Sequence changes at the interface between a two-helix minibinder and tubulin-specific chaperone A

Target, tubulin-specific chaperone A from Parachela (possibly one domain of it): MADPRLRNLKVKTGVVKRLYREKISYEKELEKERQKLTSMRQKGEDEYRVKKQEEVVQECLMMIPNCKIRLNNSWTDLKTSVEAEPGFSNTEEYQEAKKVLNEVEPNLR
Starting binder, 72 residues: SPSRLYERRAQFLAEDVDEILKYADSSDPSIKKIMSILKSEVEQLLKYFDSHPGEFSPEFKAFLESLLKRLQ

Tubulin-specific chaperone A takes part in the folding of beta-tubulin. The site lies on its helices and is mixed in character. Target Glu29 and Glu59 are acidic; Tyr26, Cys60 and Met63 offer a greasier surface; Arg7, Lys10, Lys12, Arg18, Arg21 and Arg70 are basic. In the starting binder, helix 1 supplies most of the contacts, while the following loop and helix 2 add a few. All structures and binding changes here come from computer prediction, not from laboratory measurement. Each mutant is compared with the template, the best design so far, which at first is the starting binder.

1. The first mutation is p.Tyr6Phe, in helix 1. Tyr6 packs against target Met63. The mutation is predicted to render the binder less potent at binding the target than the template, which stays unchanged. Phe6 keeps the packing on Met63, so the local contacts do not explain the loss. Nearby, binder Arg9 loses its salt bridge with target Glu22, and binder Asp28 loses its own with target Arg7; these changes may contribute.

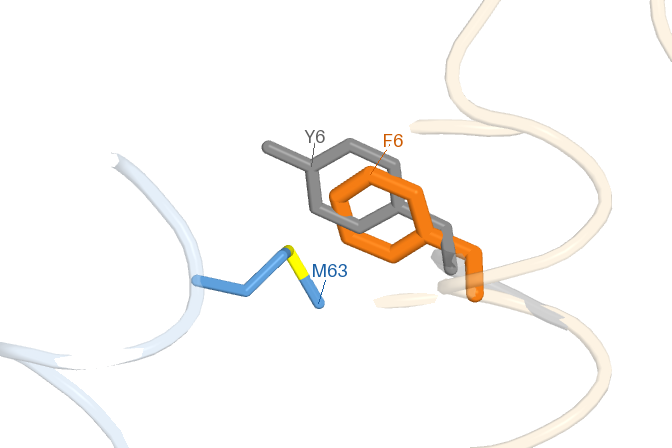
Close-up of p.Tyr6Phe, with the old side chain in gray, the new one in orange and target Met63 in blue. Dashes in these pictures mark polar contacts in a single prediction; the discussion ignores those that don't recur across predictions.

2. The next mutant is p.Pro2Leu/Ser30Asn. Pro2, at the start of helix 1, packs on target Glu59; Ser30, in helix 2, only grazes target Asn8 and Lys12. If the pair is introduced into the binder, predicted binding weakens, and the template stands. Leu2 still packs on Glu59, and Asn30 gains packing on Asn8 and Lys12 plus a hydrogen bond to Lys12. However, binder Arg4 loses its salt bridge with Glu59, and that lost charge pairing may outweigh the gains.

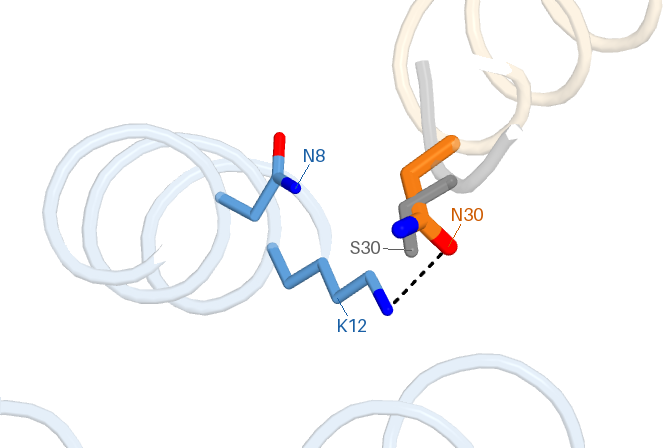
Close-up of p.Ser30Asn, with target Asn8 and Lys12.

3. Here the mutation is p.Leu5Tyr, in helix 1. Leu5 packs on target Tyr26, Glu59, Cys60 and Met63. The variant's predicted affinity sinks far below that of the template, which is kept. Tyr5 retains all these contacts and adds Glu29, yet the salt bridges from binder Arg4 to Glu59 and from binder Arg9 to Glu22 disappear. The larger ring probably fits less well in a place filled by leucine.

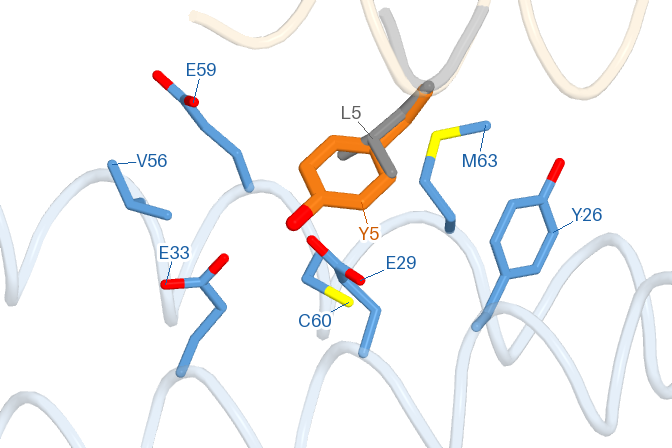
Close-up of p.Leu5Tyr, with target Tyr26, Glu29, Glu33, Val56, Glu59, Cys60 and Met63.

4. The mutant is p.Tyr23Asp/Ile37Ser. Tyr23, near the end of helix 1, packs on target Arg7 and Val11; Ile37, in helix 2, has no steady target contact. Predicted binding of the double mutant is likely better than that of the template, so it becomes the new template. Asp23 forms a salt bridge with target Lys10, and its backbone hydrogen-bonds to Arg7. Ser37 still makes no steady contact. A negative charge plausibly suits this basic patch, though the two mutations are not tested apart.

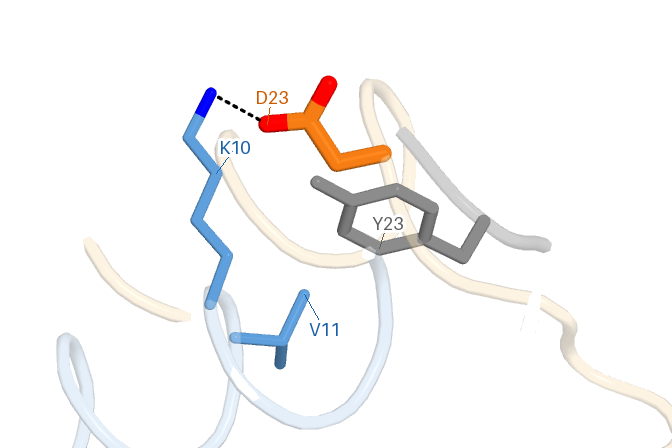
Close-up of p.Tyr23Asp, with the old binder laid onto the new pose and target Lys10 and Val11 shown.

5. The mutant p.Arg8Val/Glu15Tyr/Leu38Trp changes two helix 1 residues and one in helix 2. Arg8 hydrogen-bonds to target Ser25 and bridges to Glu29; Glu15 bridges to target Arg21; Leu38 lightly touches target Arg18. The triple mutation is predicted to render the binder much less potent than the template, which is retained. Val8 and Tyr15 keep only slight contacts with Ser25 and Arg21, while Trp38 packs on target Val15. Loss of two charged partners is a likely reason, but no single mutation can be blamed.

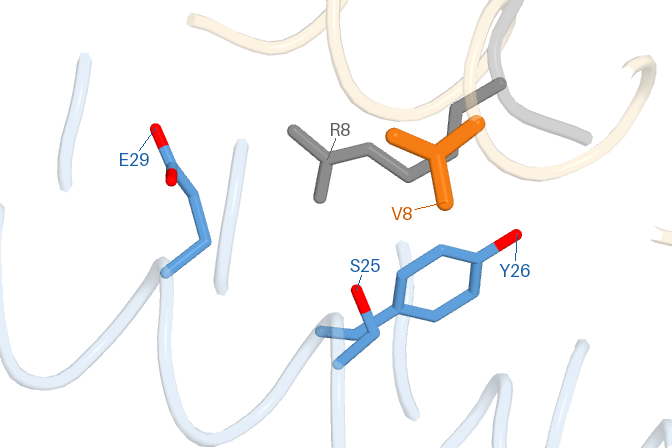
Close-up of p.Arg8Val, with target Ser25, Tyr26 and Glu29.

6. The mutant is p.Pro2Leu/Arg9Ala, both in helix 1. Pro2 packs on target Glu59. Arg9 bridges to target Glu22 and hydrogen-bonds to the backbone of Met63, although it sits close to the like-charged Arg70. With both mutations in the binder, predicted binding weakens; the template does not change. Leu2 packs on target Val56 and Glu59, but Ala9 merely brushes Glu22, Tyr26 and Met63. Alanine is too short and uncharged to replace arginine's polar contacts, which may account for some of the loss.

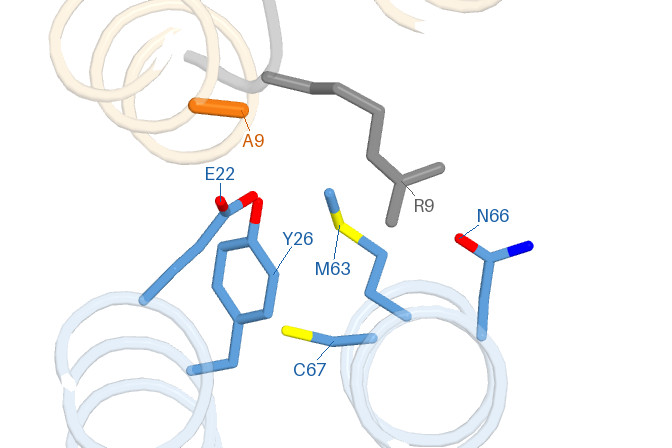
Close-up of p.Arg9Ala, with target Glu22, Tyr26, Met63, Asn66 and Cys67.

7. The mutant p.Arg8Pro/Phe12Ile alters two more helix 1 positions. Arg8 contacts target Ser25 and Glu29 as before, and Phe12 packs on target Arg18, Arg21 and Glu22. The variant's predicted affinity probably sinks below that of the template, which remains in place. Pro8 has no steady target contact, and Ile12 packs on Arg18 and Glu22 but not Arg21. Proline cannot supply arginine's charge, a probable part of the loss; the share of each mutation is unknown.

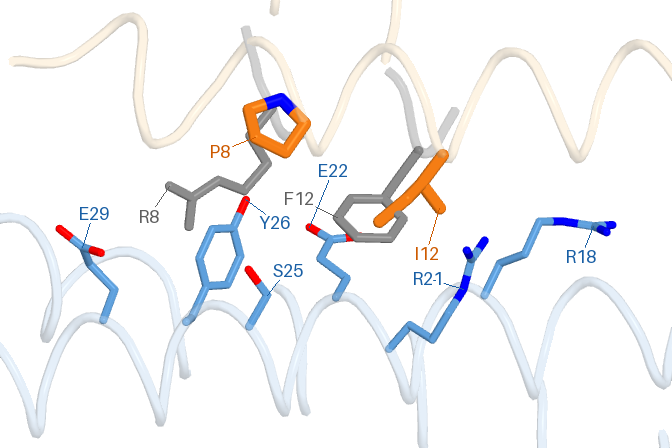
Close-up of p.Arg8Pro/Phe12Ile, with target Arg18, Arg21, Glu22, Ser25, Tyr26 and Glu29.

8. The mutant is p.Leu5Thr/Leu13Asp, again in helix 1. Leu5 packs on target Tyr26, Glu59, Cys60 and Met63, whereas Leu13 has only faint contact with Arg18 and Arg70. Predicted binding is likely far worse than that of the template, which is carried on. The model does not place this mutant reliably on the target, so no new contacts can be read. Threonine is smaller and more polar than leucine, which may cost greasy packing, but the pair leaves the cause open.

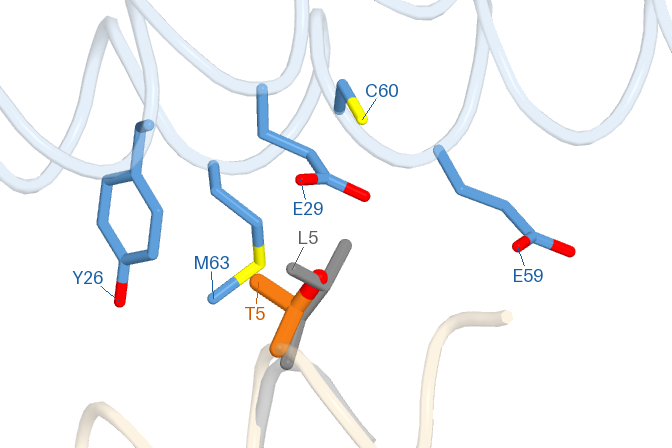
Close-up of p.Leu5Thr, with target Tyr26, Glu29, Glu59, Cys60 and Met63.

9. The mutant p.Arg4Leu/Glu41Asp touches both helices. Arg4, in helix 1, bridges to target Glu29; Glu41, in helix 2, packs on and bridges to target Arg70. The double mutation is predicted to make the binder much less potent than the template, which holds. Leu4 has no steady target contact, and the shorter Asp41 just reaches Arg70. Binder Arg9 also loses its contacts with Glu22 and the Met63 backbone. The loss of charge pairing is a reasonable explanation for the pair.

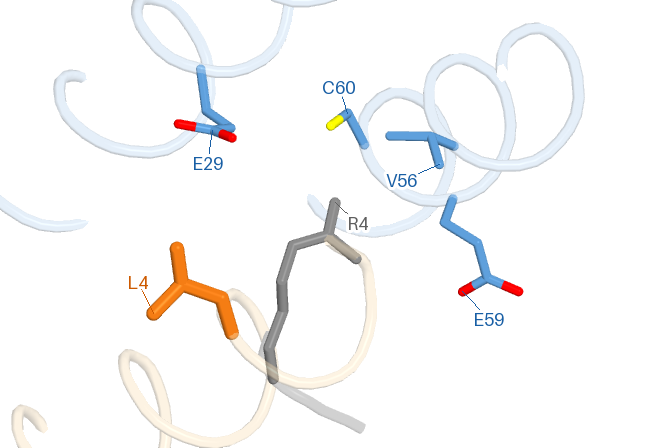
Close-up of p.Arg4Leu, with target Glu29, Val56, Glu59 and Cys60.

10. The mutant is p.Pro2Leu/Glu41Gln. Pro2 packs on target Glu59, and Glu41 packs on and bridges to target Arg70. If both mutations are introduced, predicted binding weakens, and the template is unchanged. Leu2 packs on target Val56 and Glu59; Gln41 keeps its packing on Arg70 and hydrogen-bonds to it. Binder Arg9 loses its links to Glu22 and the Met63 backbone, which may matter more than the added greasy contact.

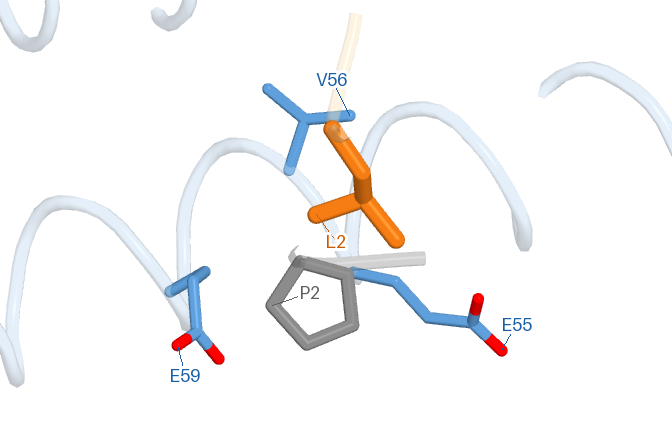
Close-up of p.Pro2Leu, with target Glu55, Val56 and Glu59.

11. The single mutation p.Pro2Asn returns to the start of helix 1, where Pro2 packs on target Glu59. The variant's predicted affinity probably falls far below that of the template, which is kept. Asn2 packs on Glu59 and adds a hydrogen bond to it. Yet binder Leu5 no longer packs on Glu59, and binder Arg9 loses its contacts with Glu22 and the Met63 backbone. The new polar contact probably does not repay these losses.

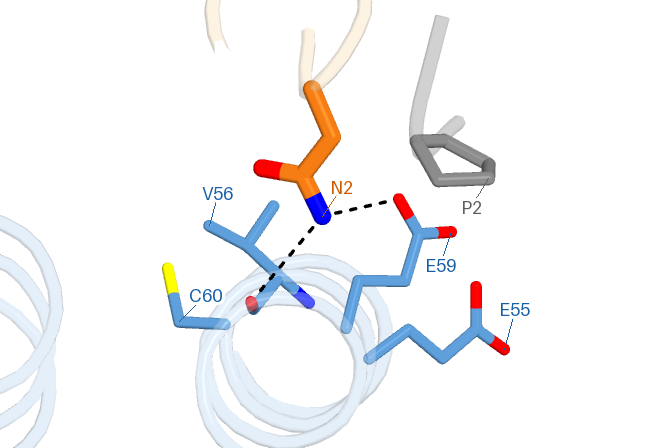
Close-up of p.Pro2Asn, with target Glu55, Val56, Glu59 and Cys60.

12. The mutant is p.Leu5Thr/Ser37Tyr. Leu5 packs on target Tyr26, Glu59, Cys60 and Met63; Ser37, in helix 2, has no steady target contact. Predicted binding is likely much worse than that of the template, which stays. Thr5 packs only on Tyr26 and Met63, while Tyr37 packs on target Arg70. Binder Arg4 also loses its bridge to Glu29. The smaller threonine probably fills the greasy site less well, though the mutations remain unseparated.

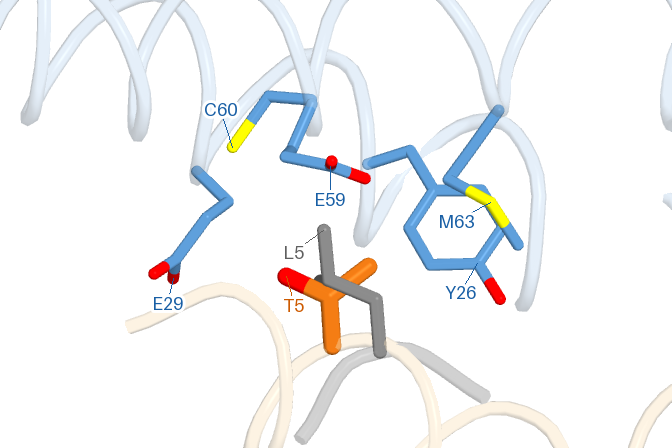
Close-up of p.Leu5Thr, with target Tyr26, Glu29, Glu59, Cys60 and Met63.

13. The single mutation p.Leu38Lys lies in helix 2, where Leu38 lightly touches target Arg18. It is predicted to render the binder more potent at binding the target than the template, and the mutant becomes the new template. Lys38 itself has only faint contact with target Val15, which does not explain the gain. Elsewhere, binder Glu15 packs on Arg18 and binder Glu19 bridges to it, while binder Arg9 loses its contacts with Glu22 and the Met63 backbone. The added pairing at Arg18 may help.

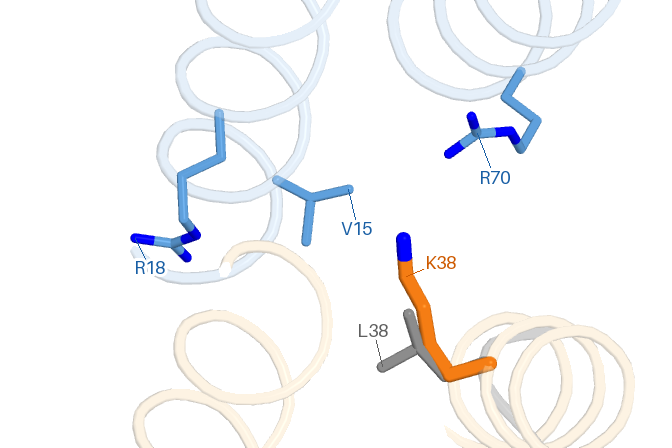
Close-up of p.Leu38Lys, with target Val15, Arg18 and Arg70.

14. The mutant is p.Pro2Met/Ser26Lys/Glu41Gln. Pro2 packs on target Glu59; Ser26, in the loop, has no steady target contact; Glu41 packs on and bridges to target Arg70. With all three mutations, predicted binding improves, and this mutant becomes the new template. Met2 packs on Glu59 and Met63, Lys26 stays without steady contact, and Gln41 keeps only the packing. Binder Arg9 regains its bridge to Glu22, and binder Ser37 hydrogen-bonds to Arg70. Methionine's greasy side chain may suit Met63, but the gain belongs to the set.

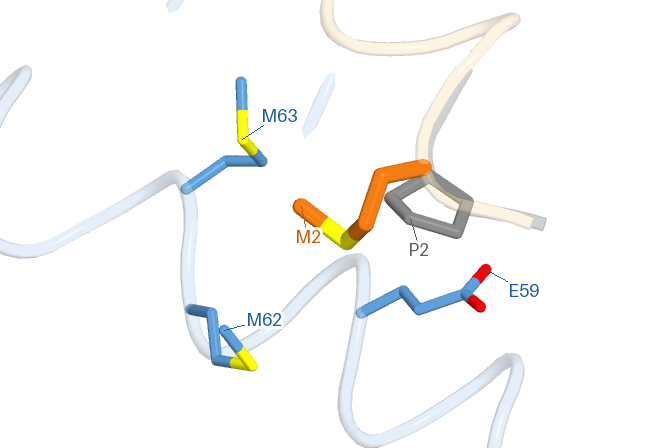
Close-up of p.Pro2Met, with target Glu59, Met62 and Met63.

15. The mutant p.Leu5Arg/Phe12Met changes helix 1. Leu5 packs on target Tyr26, Glu59 and Met63, and Phe12 on Arg18, Arg21 and Glu22. The variant's predicted affinity probably sinks far below that of the template, which is retained. Arg5 gains salt bridges with Glu29 and Glu59 and still packs on Glu59 and Met63, but not on Tyr26. Met12 packs only on Arg18. New charge pairs seemingly do not offset the lost packing across the two sites.

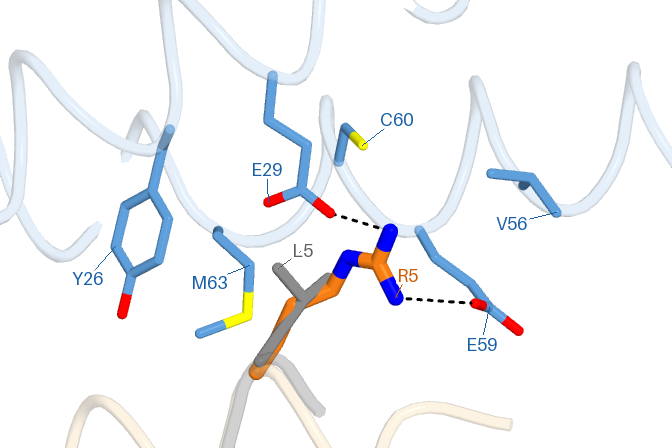
Close-up of p.Leu5Arg, with target Tyr26, Glu29, Val56, Glu59, Cys60 and Met63.

16. The mutant is p.Leu5Met/Glu15Asp, in helix 1. Leu5 packs on target Tyr26, Glu59 and Met63; Glu15 packs on target Arg18 and bridges to Arg21. Predicted binding is likely worse than that of the template, which is unchanged. Met5 packs on Tyr26, Glu29, Cys60 and Met63, while Asp15 keeps Arg18 but loses the bridge to Arg21. Aspartate's shorter side chain may explain that lost bridge; the pair does not show which mutation costs more.

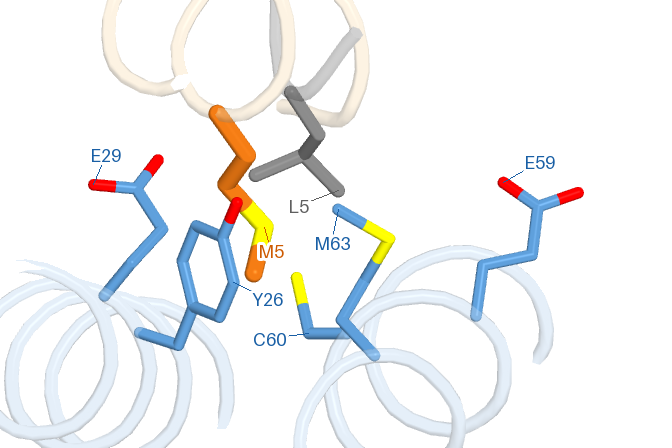
Close-up of p.Leu5Met, with target Tyr26, Glu29, Glu59, Cys60 and Met63.

17. The mutant p.Phe12Val/Glu19Asn alters the middle and later part of helix 1. Phe12 packs on target Arg18, Arg21 and Glu22; Glu19 packs on target Val11 and bridges to Arg18. The double mutation is predicted to render the binder much less potent than the template, which therefore stands. Val12 packs only on Arg18, and Asn19 barely meets Val11 and Arg18. A smaller side chain at one position and a lost charge at the other probably both weaken this region.

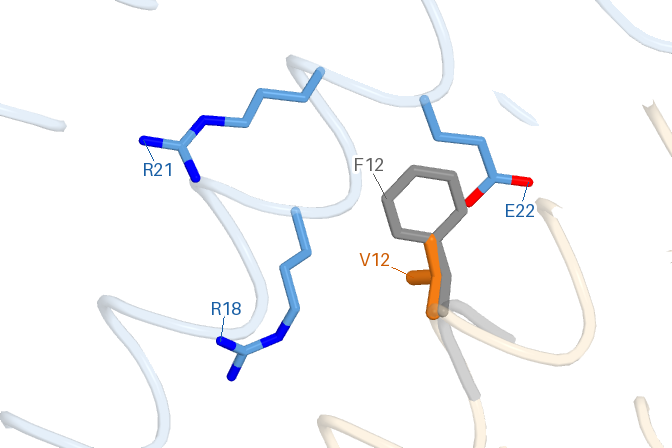
Close-up of p.Phe12Val, with target Arg18, Arg21 and Glu22.

The best design overall is the mutant from paragraph 14. Relative to the starting binder it carries p.Pro2Met/Tyr23Asp/Ser26Lys/Ile37Ser/Leu38Lys/Glu41Gln, and its predicted binding is far better.

Best binder: SMSRLYERRAQFLAEDVDEILKDADKSDPSIKKIMSSKKSQVEQLLKYFDSHPGEFSPEFKAFLESLLKRLQ

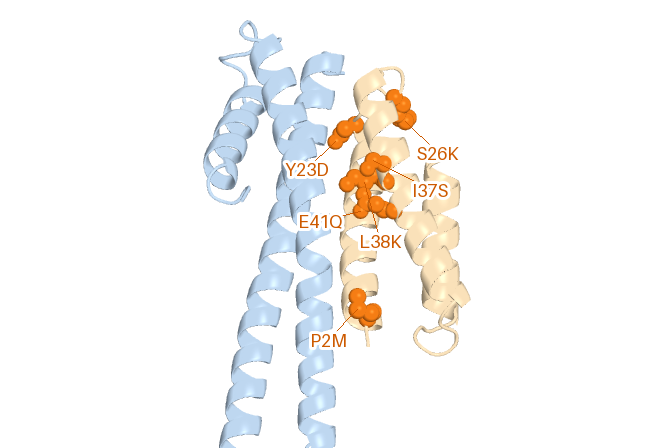
The whole final complex, with the target in pale blue, the binder in pale orange and the side chains that differ from the start as orange spheres.

The predictions favor a binder whose first helix matches the mixed surface of this target. Leucine at position 5 is the clearest requirement: tyrosine alone is much worse, and threonine, arginine and methionine all appear in weaker mutants. Phenylalanine at position 12 also looks worth keeping, since isoleucine, methionine and valine occur only in losing combinations. Tyrosine at position 6 is favored over phenylalanine, for reasons the contacts leave unclear.

Arginines at positions 4, 8 and 9 suit target Glu29 and Glu22, and glutamates at 15 and 19 suit Arg21 and Arg18. Replacing any of them accompanies weaker predicted binding, though always alongside another mutation. Aspartate at position 23 suits target Lys10 in an improved pair.

At position 2, asparagine is best avoided and leucine never appears in an improved mutant, whereas methionine does. In helix 2, lysine at 38 is favored on its own. Glutamine at 41 is acceptable in the best design, but its own effect is unresolved. Above all, the predictions advise against trading greasy packing at position 5 for polarity or bulk, or giving up the charge pairs along helix 1.